# Shaping a minibinder against a DUF1934 protein

The target is a DUF1934 domain-containing protein from Mycoplasmatota. Its site consists mostly of strands, where aromatic and aliphatic side chains mix with polar ones, along with a few loop residues.

Target sequence: MKIKFLSVSLQNEEEKKIEFTSELERSYENGFDVLFFKEPTKGIPNQIEIKEGRINIFAGPTTLMMKSNQWSENPFELDLEGKITSITLYTFLKYLDYDNEKQIYKFGYDLSYSPNNKDLIGQFNVTLEIE

Starting minibinder, 67 residues: MKVEKLVKLQEKLIKILMEKGDEEGVKAVLDKYIEIKGHIMYGYISDDDPEVKKQIEELEEAIKKLQ

Backbone model:
Amino acid sequence: MKIKFLSVSLQNEEEKKIEFTSELERSYENGFDVLFFKEPTKGIPNQIEIKEGRINIFAGPTTLMMKSNQWSENPFELDLEGKITSITLYTFLKYLDYDNEKQIYKFGYDLSYSPNNKDLIGQFNVTLEIE
Amino acid sequence: MKVEKLVKLQEKLIKILMEKGDEEGVKAVLDKYIEIKGHIMYGYISDDDPEVKKQIEELEEAIKKLQ
């Protein structure tokens, strides 16, 4: 089983694209469709958990939790030369579409320093093709 | 190696700018830091990417000017 991952992001008016195909381990846990795969260049583990109205992303040291049509708080740790501090980042899941026939997820989210769109870090559009 | 050095230089510069109270400077470095250390770029950026070398040089110069 394979996953084709595509992420198109807009940050500081720069568009960036990440695209790869990897081996997929798929399971269903607590109502989530759980997609586990490794980034092929460095082997970084990625787990994306999807259910209606919710997505959780675990990518290496990063965790992002998001809910449809609302801002969600996400703690983000900074290690400033041994001094651990934490800031809060905010996610907003704008859309989540699933084509069950083609096994394609499409979702988009915003990442912000505040619970609104006035202080955006970036905007992300992700396509997951399960083969 | 190079990406790890880049991230450590960003952390050092953020610390210096916070100590100086330069909130706009902190945010500018923090935006790039989240891009690289966050899930977007962390595993996907190559040590051989010329942008990595360029940013290391820029960060080293910026730190030198502030110390």

Every structure and binding outcome here comes from computation, with no experimental measurement behind it. Each candidate makes its changes to the working design, the best binder so far.

## Helix contacts with the target's strands and loops

What does D31S do in helix 2, where the aspartate rests on target Y113 and hydrogen-bonds with it and target Q11?

Prediction: The change is harmless and is not kept. Serine loses the packing and the Q11 bond but still hydrogen-bonds to Y113, which may be enough.

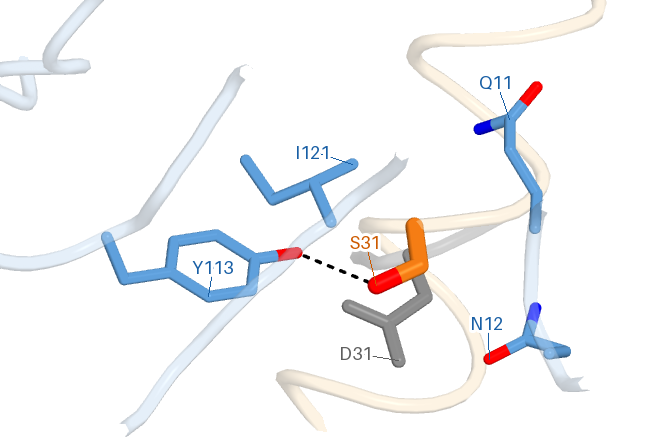
D31S near target Q11 and Y113, with the old side chain gray, the new one orange and target residues blue. Dashes in these pictures mark polar contacts in a single prediction; the text follows the consensus of the predictions, so the two can differ.

How does M18W fare, replacing a helix 1 methionine that lies against target L80?

Prediction: It is harmless, and methionine stays. Tryptophan meets target T85 and I87 instead, probably trading one patch of packing for a comparable one.

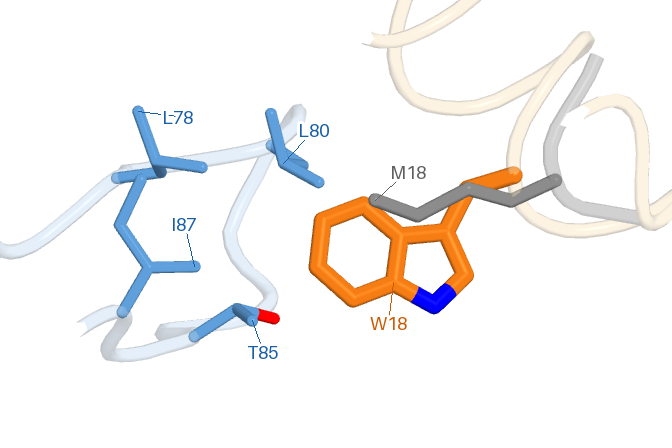
M18W among target L80, T85 and I87.

## The middle of helix 2

What follows from G38H, where the glycine only grazes target T62?

Prediction: Histidine is harmless and is not adopted. It reaches target L64, but the binder shifts and loses packing on target K16 and A59, perhaps cancelling any gain.

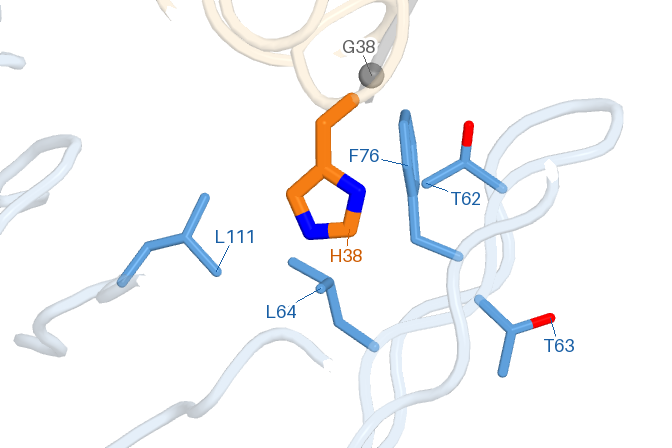
G38H near target T62 and L64.

What about G38Y at that same glycine?

Prediction: This change is helpful and enters the working design. The binder shifts, and tyrosine lies against target I18 and F124 while hydrogen-bonding to target S7. A ring with a polar tip seems to suit this mixed surface.

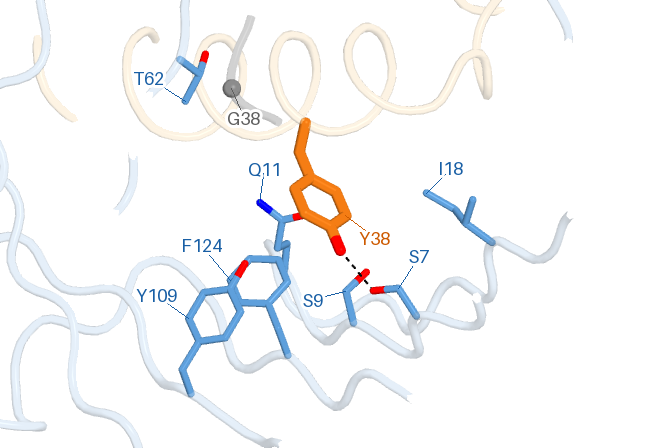
G38Y with target S7, I18 and F124.

How does Y33F+Y38W compare, given that binder Y33 covers target F76 and L78, and binder Y38 meets target S7, I18 and F124?

Prediction: The pair is very harmful and is dropped. Phenylalanine keeps its partners, while tryptophan retains only F124. Losing S7 and I18 is a plausible cause, though neither change is tested alone.

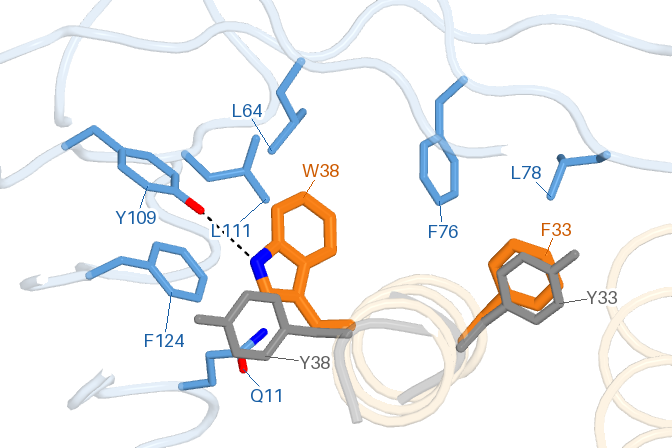
Y33F+Y38W near target F76, L78 and F124.

## The flanking helices and the loop after helix 2

What comes of E11K, at a helix 1 glutamate that just brushes target D79 and L80?

Prediction: Reversing this charge is very harmful, so glutamate remains. Lysine settles against target L80, and the contacts do not explain the decline.

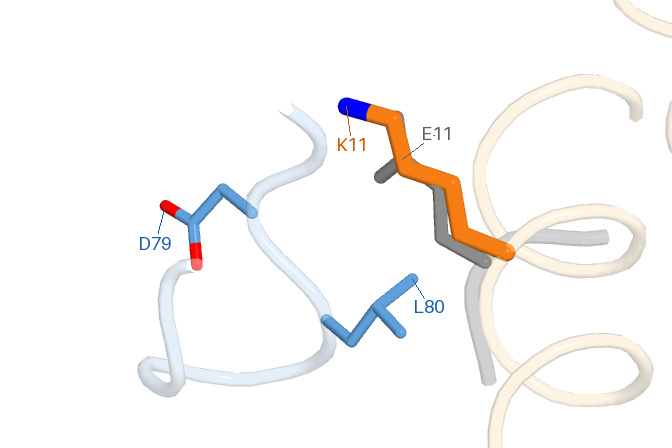
E11K beside target D79 and L80.

What does Y44Q do in the loop, where the tyrosine now leans on target K16 and I18?

Prediction: Glutamine is helpful and is carried forward. It keeps the I18 contact, while binder E35 regains a salt bridge with target K16 and binder H39 reaches target I18. The slimmer side chain may let its neighbours settle.

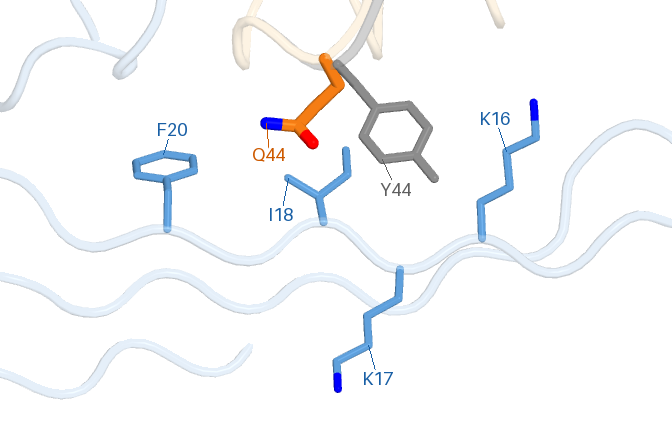
Y44Q near target K16, I18 and F20.

How does K54R fare in helix 3, where the lysine makes no lasting contact with the target?

Prediction: The swap is harmless and is set aside. Arginine also stays clear of the target, which probably explains why.

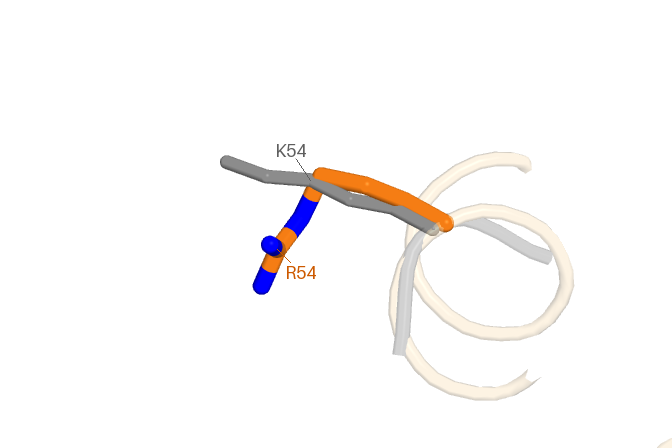
K54R, with no target residue close enough to draw.

What about K12R, at a helix 1 lysine lying alongside target E81?

Prediction: This too is harmless, and the working design is unchanged. Arginine adds a salt bridge with E81, but water may compete with such a pairing and limit its value.

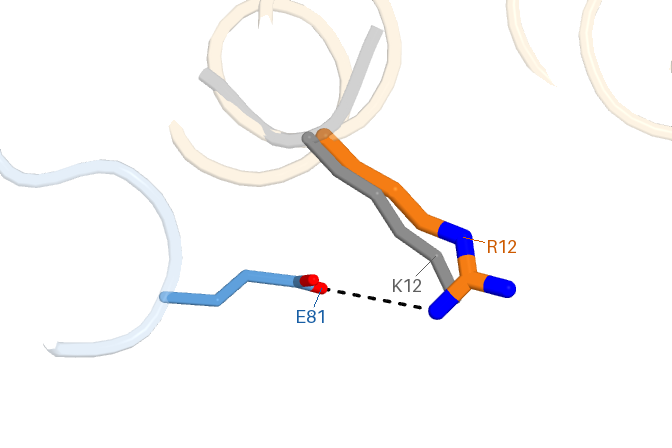
K12R beside target E81.

## Along the length of helix 2

What happens with L30Y, where the leucine sits among target L78, I87 and Y113?

Prediction: Tyrosine is very harmful and is discarded. It keeps those partners and adds target L89, but binder Y33 loses target F76, and binder D31 loses its backbone hydrogen bond with target Y113. The bulkier ring probably displaces its neighbours.

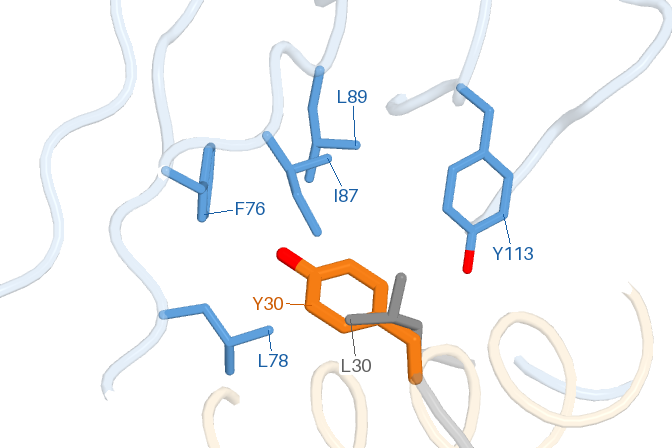
L30Y among target L78, I87, L89 and Y113.

How does D31S+I36V compare, when the aspartate hydrogen-bonds with target N12 and Y113 and the isoleucine has no regular target partner?

Prediction: Together they are harmless, and neither is kept. Serine preserves the hydrogen bonds and valine remains out of contact, which may be why little changes despite thinner packing at binder I34.

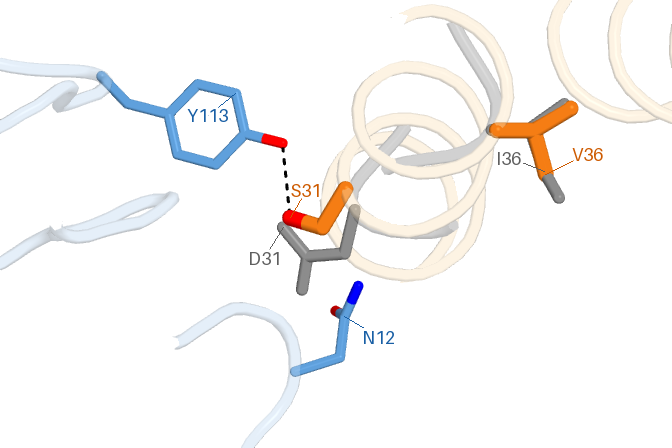
D31S+I36V with target N12 and Y113.

What does L30V+Y42I do, given that the leucine touches target L78, I87 and Y113, and the tyrosine spans target F5, I18, F20 and N46?

Prediction: The combination is very harmful and is left behind. Valine holds only Y113, and isoleucine only I18 and F20. Both smaller side chains likely leave hydrophobic surface uncovered, but their effects cannot be separated.

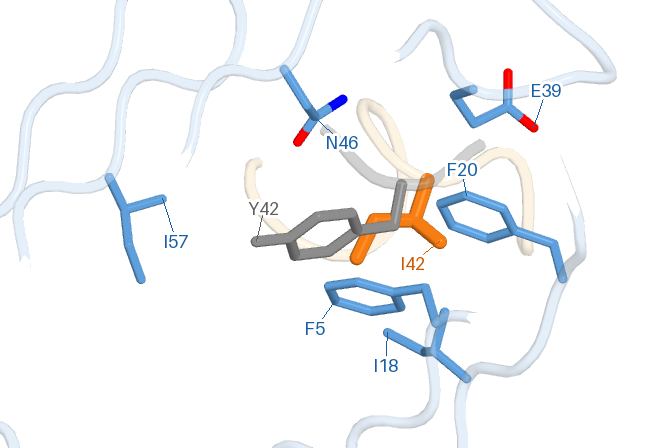
Y42I near target F5, I18, F20 and N46.

What follows from I40R, where the isoleucine only skims target I44?

Prediction: Arginine is harmless and is not taken up. Its contact with I44 is just as faint, suggesting the position is exposed enough to accept a charge.

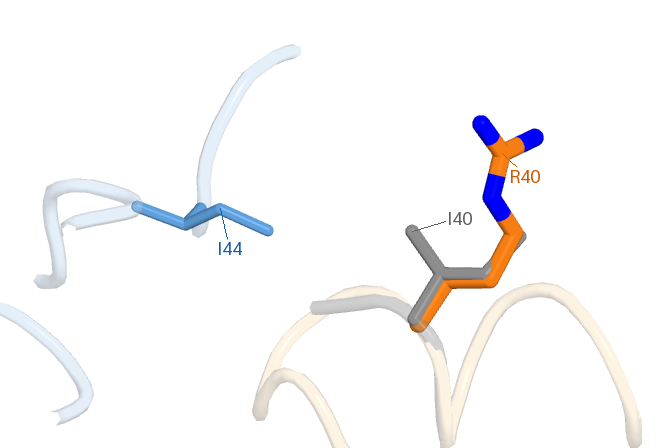
I40R beside target I44.

How does E35K fare, when the glutamate touches target Q11, hydrogen-bonds to target N12 and pairs with target K16, close to the like-charged target E14?

Prediction: The change is harmful, so glutamate stays. Lysine keeps Q11 and forms a salt bridge with E14, but gives up the N12 and K16 links, which appear to be worth more.

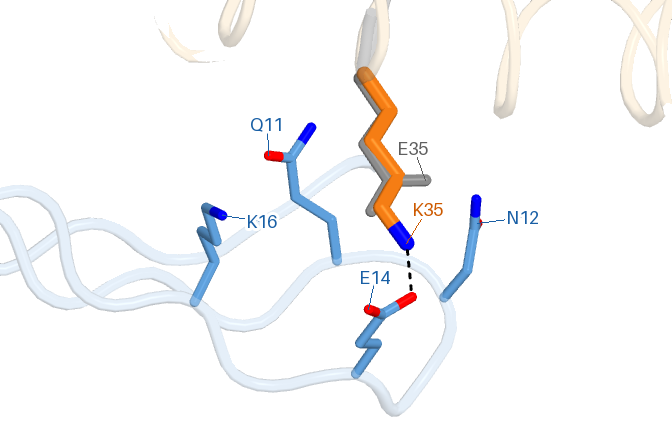
E35K among target Q11, N12, E14 and K16.

What comes of K12R+M41N, with the lysine beside target E81 and the methionine resting on target A59 while making a backbone hydrogen bond with target N46?

Prediction: The pair is helpful, and both changes join the working design. Arginine forms its salt bridge with E81. Asparagine keeps methionine's contacts and adds hydrogen bonds to target T62 and the backbone of target A59. Since K12R alone makes little difference, these polar contacts likely supply the gain, though the changes could cooperate.

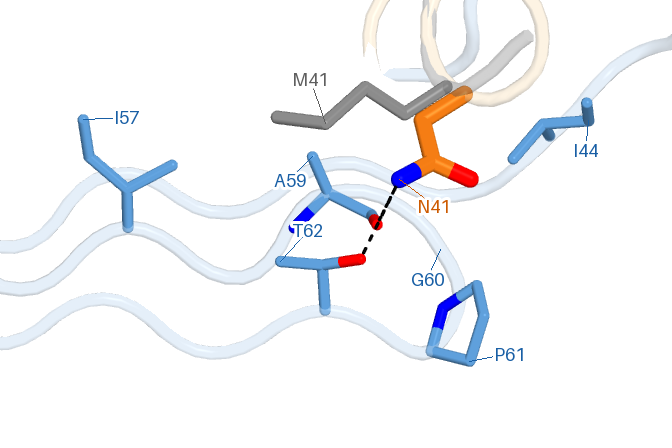
M41N near target A59, G60 and T62.

What does H39L do, replacing a histidine that lies against target I18?

Prediction: Leucine is harmless, and histidine is retained. The new side chain leaves I18 and scarcely reaches target K16, suggesting that this position contributes little.

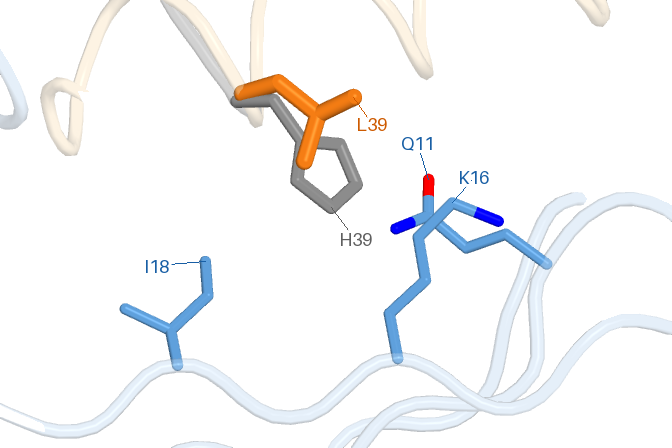
H39L near target Q11, K16 and I18.

## The whole interface

The best design overall carries K12R+G38Y+M41N+Y44Q. It is predicted to be far better than the start, with a confidently modelled interface.

Final sequence: MKVEKLVKLQERLIKILMEKGDEEGVKAVLDKYIEIKYHINYGQISDDDPEVKKQIEELEEAIKKLQ

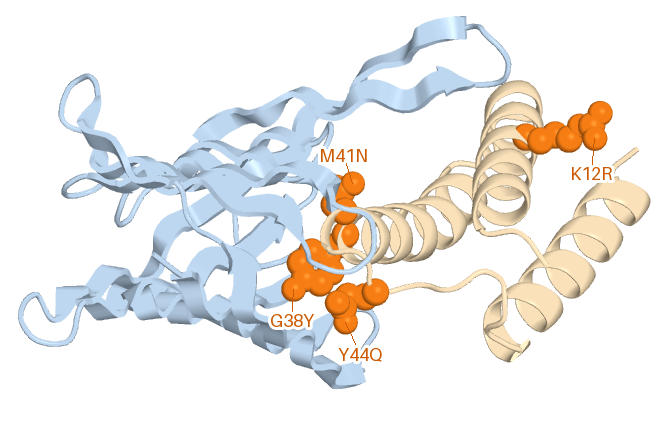
The final complex, with the target pale blue, the binder pale orange and side chains that differ from the start as orange spheres.

The predictions favor a binder whose helix 2 carries most of the interface. Binder L30, Y33 and I34 cover the hydrophobic patch around target F76, L78 and Y113, while binder Y38 and Y42 cover target F5, I18, F20 and F124. Helix 1 adds hydrophobic contact with target L80 and positive side chains beside target E81.

They also favor well-placed polar groups on the binder: tyrosine at 38 for target S7, asparagine at 41 for target A59 and T62, and glutamate at 35 for target N12 and K16. Glutamine is preferred over tyrosine at 44, while positions 18, 31, 36, 39, 40 and 54 tolerate the changes tried without benefit. The predictions argue against lysine at binder position 11 or 35, tyrosine at 30, shrinking 30 and 42 together, and the pairing Y33F+Y38W.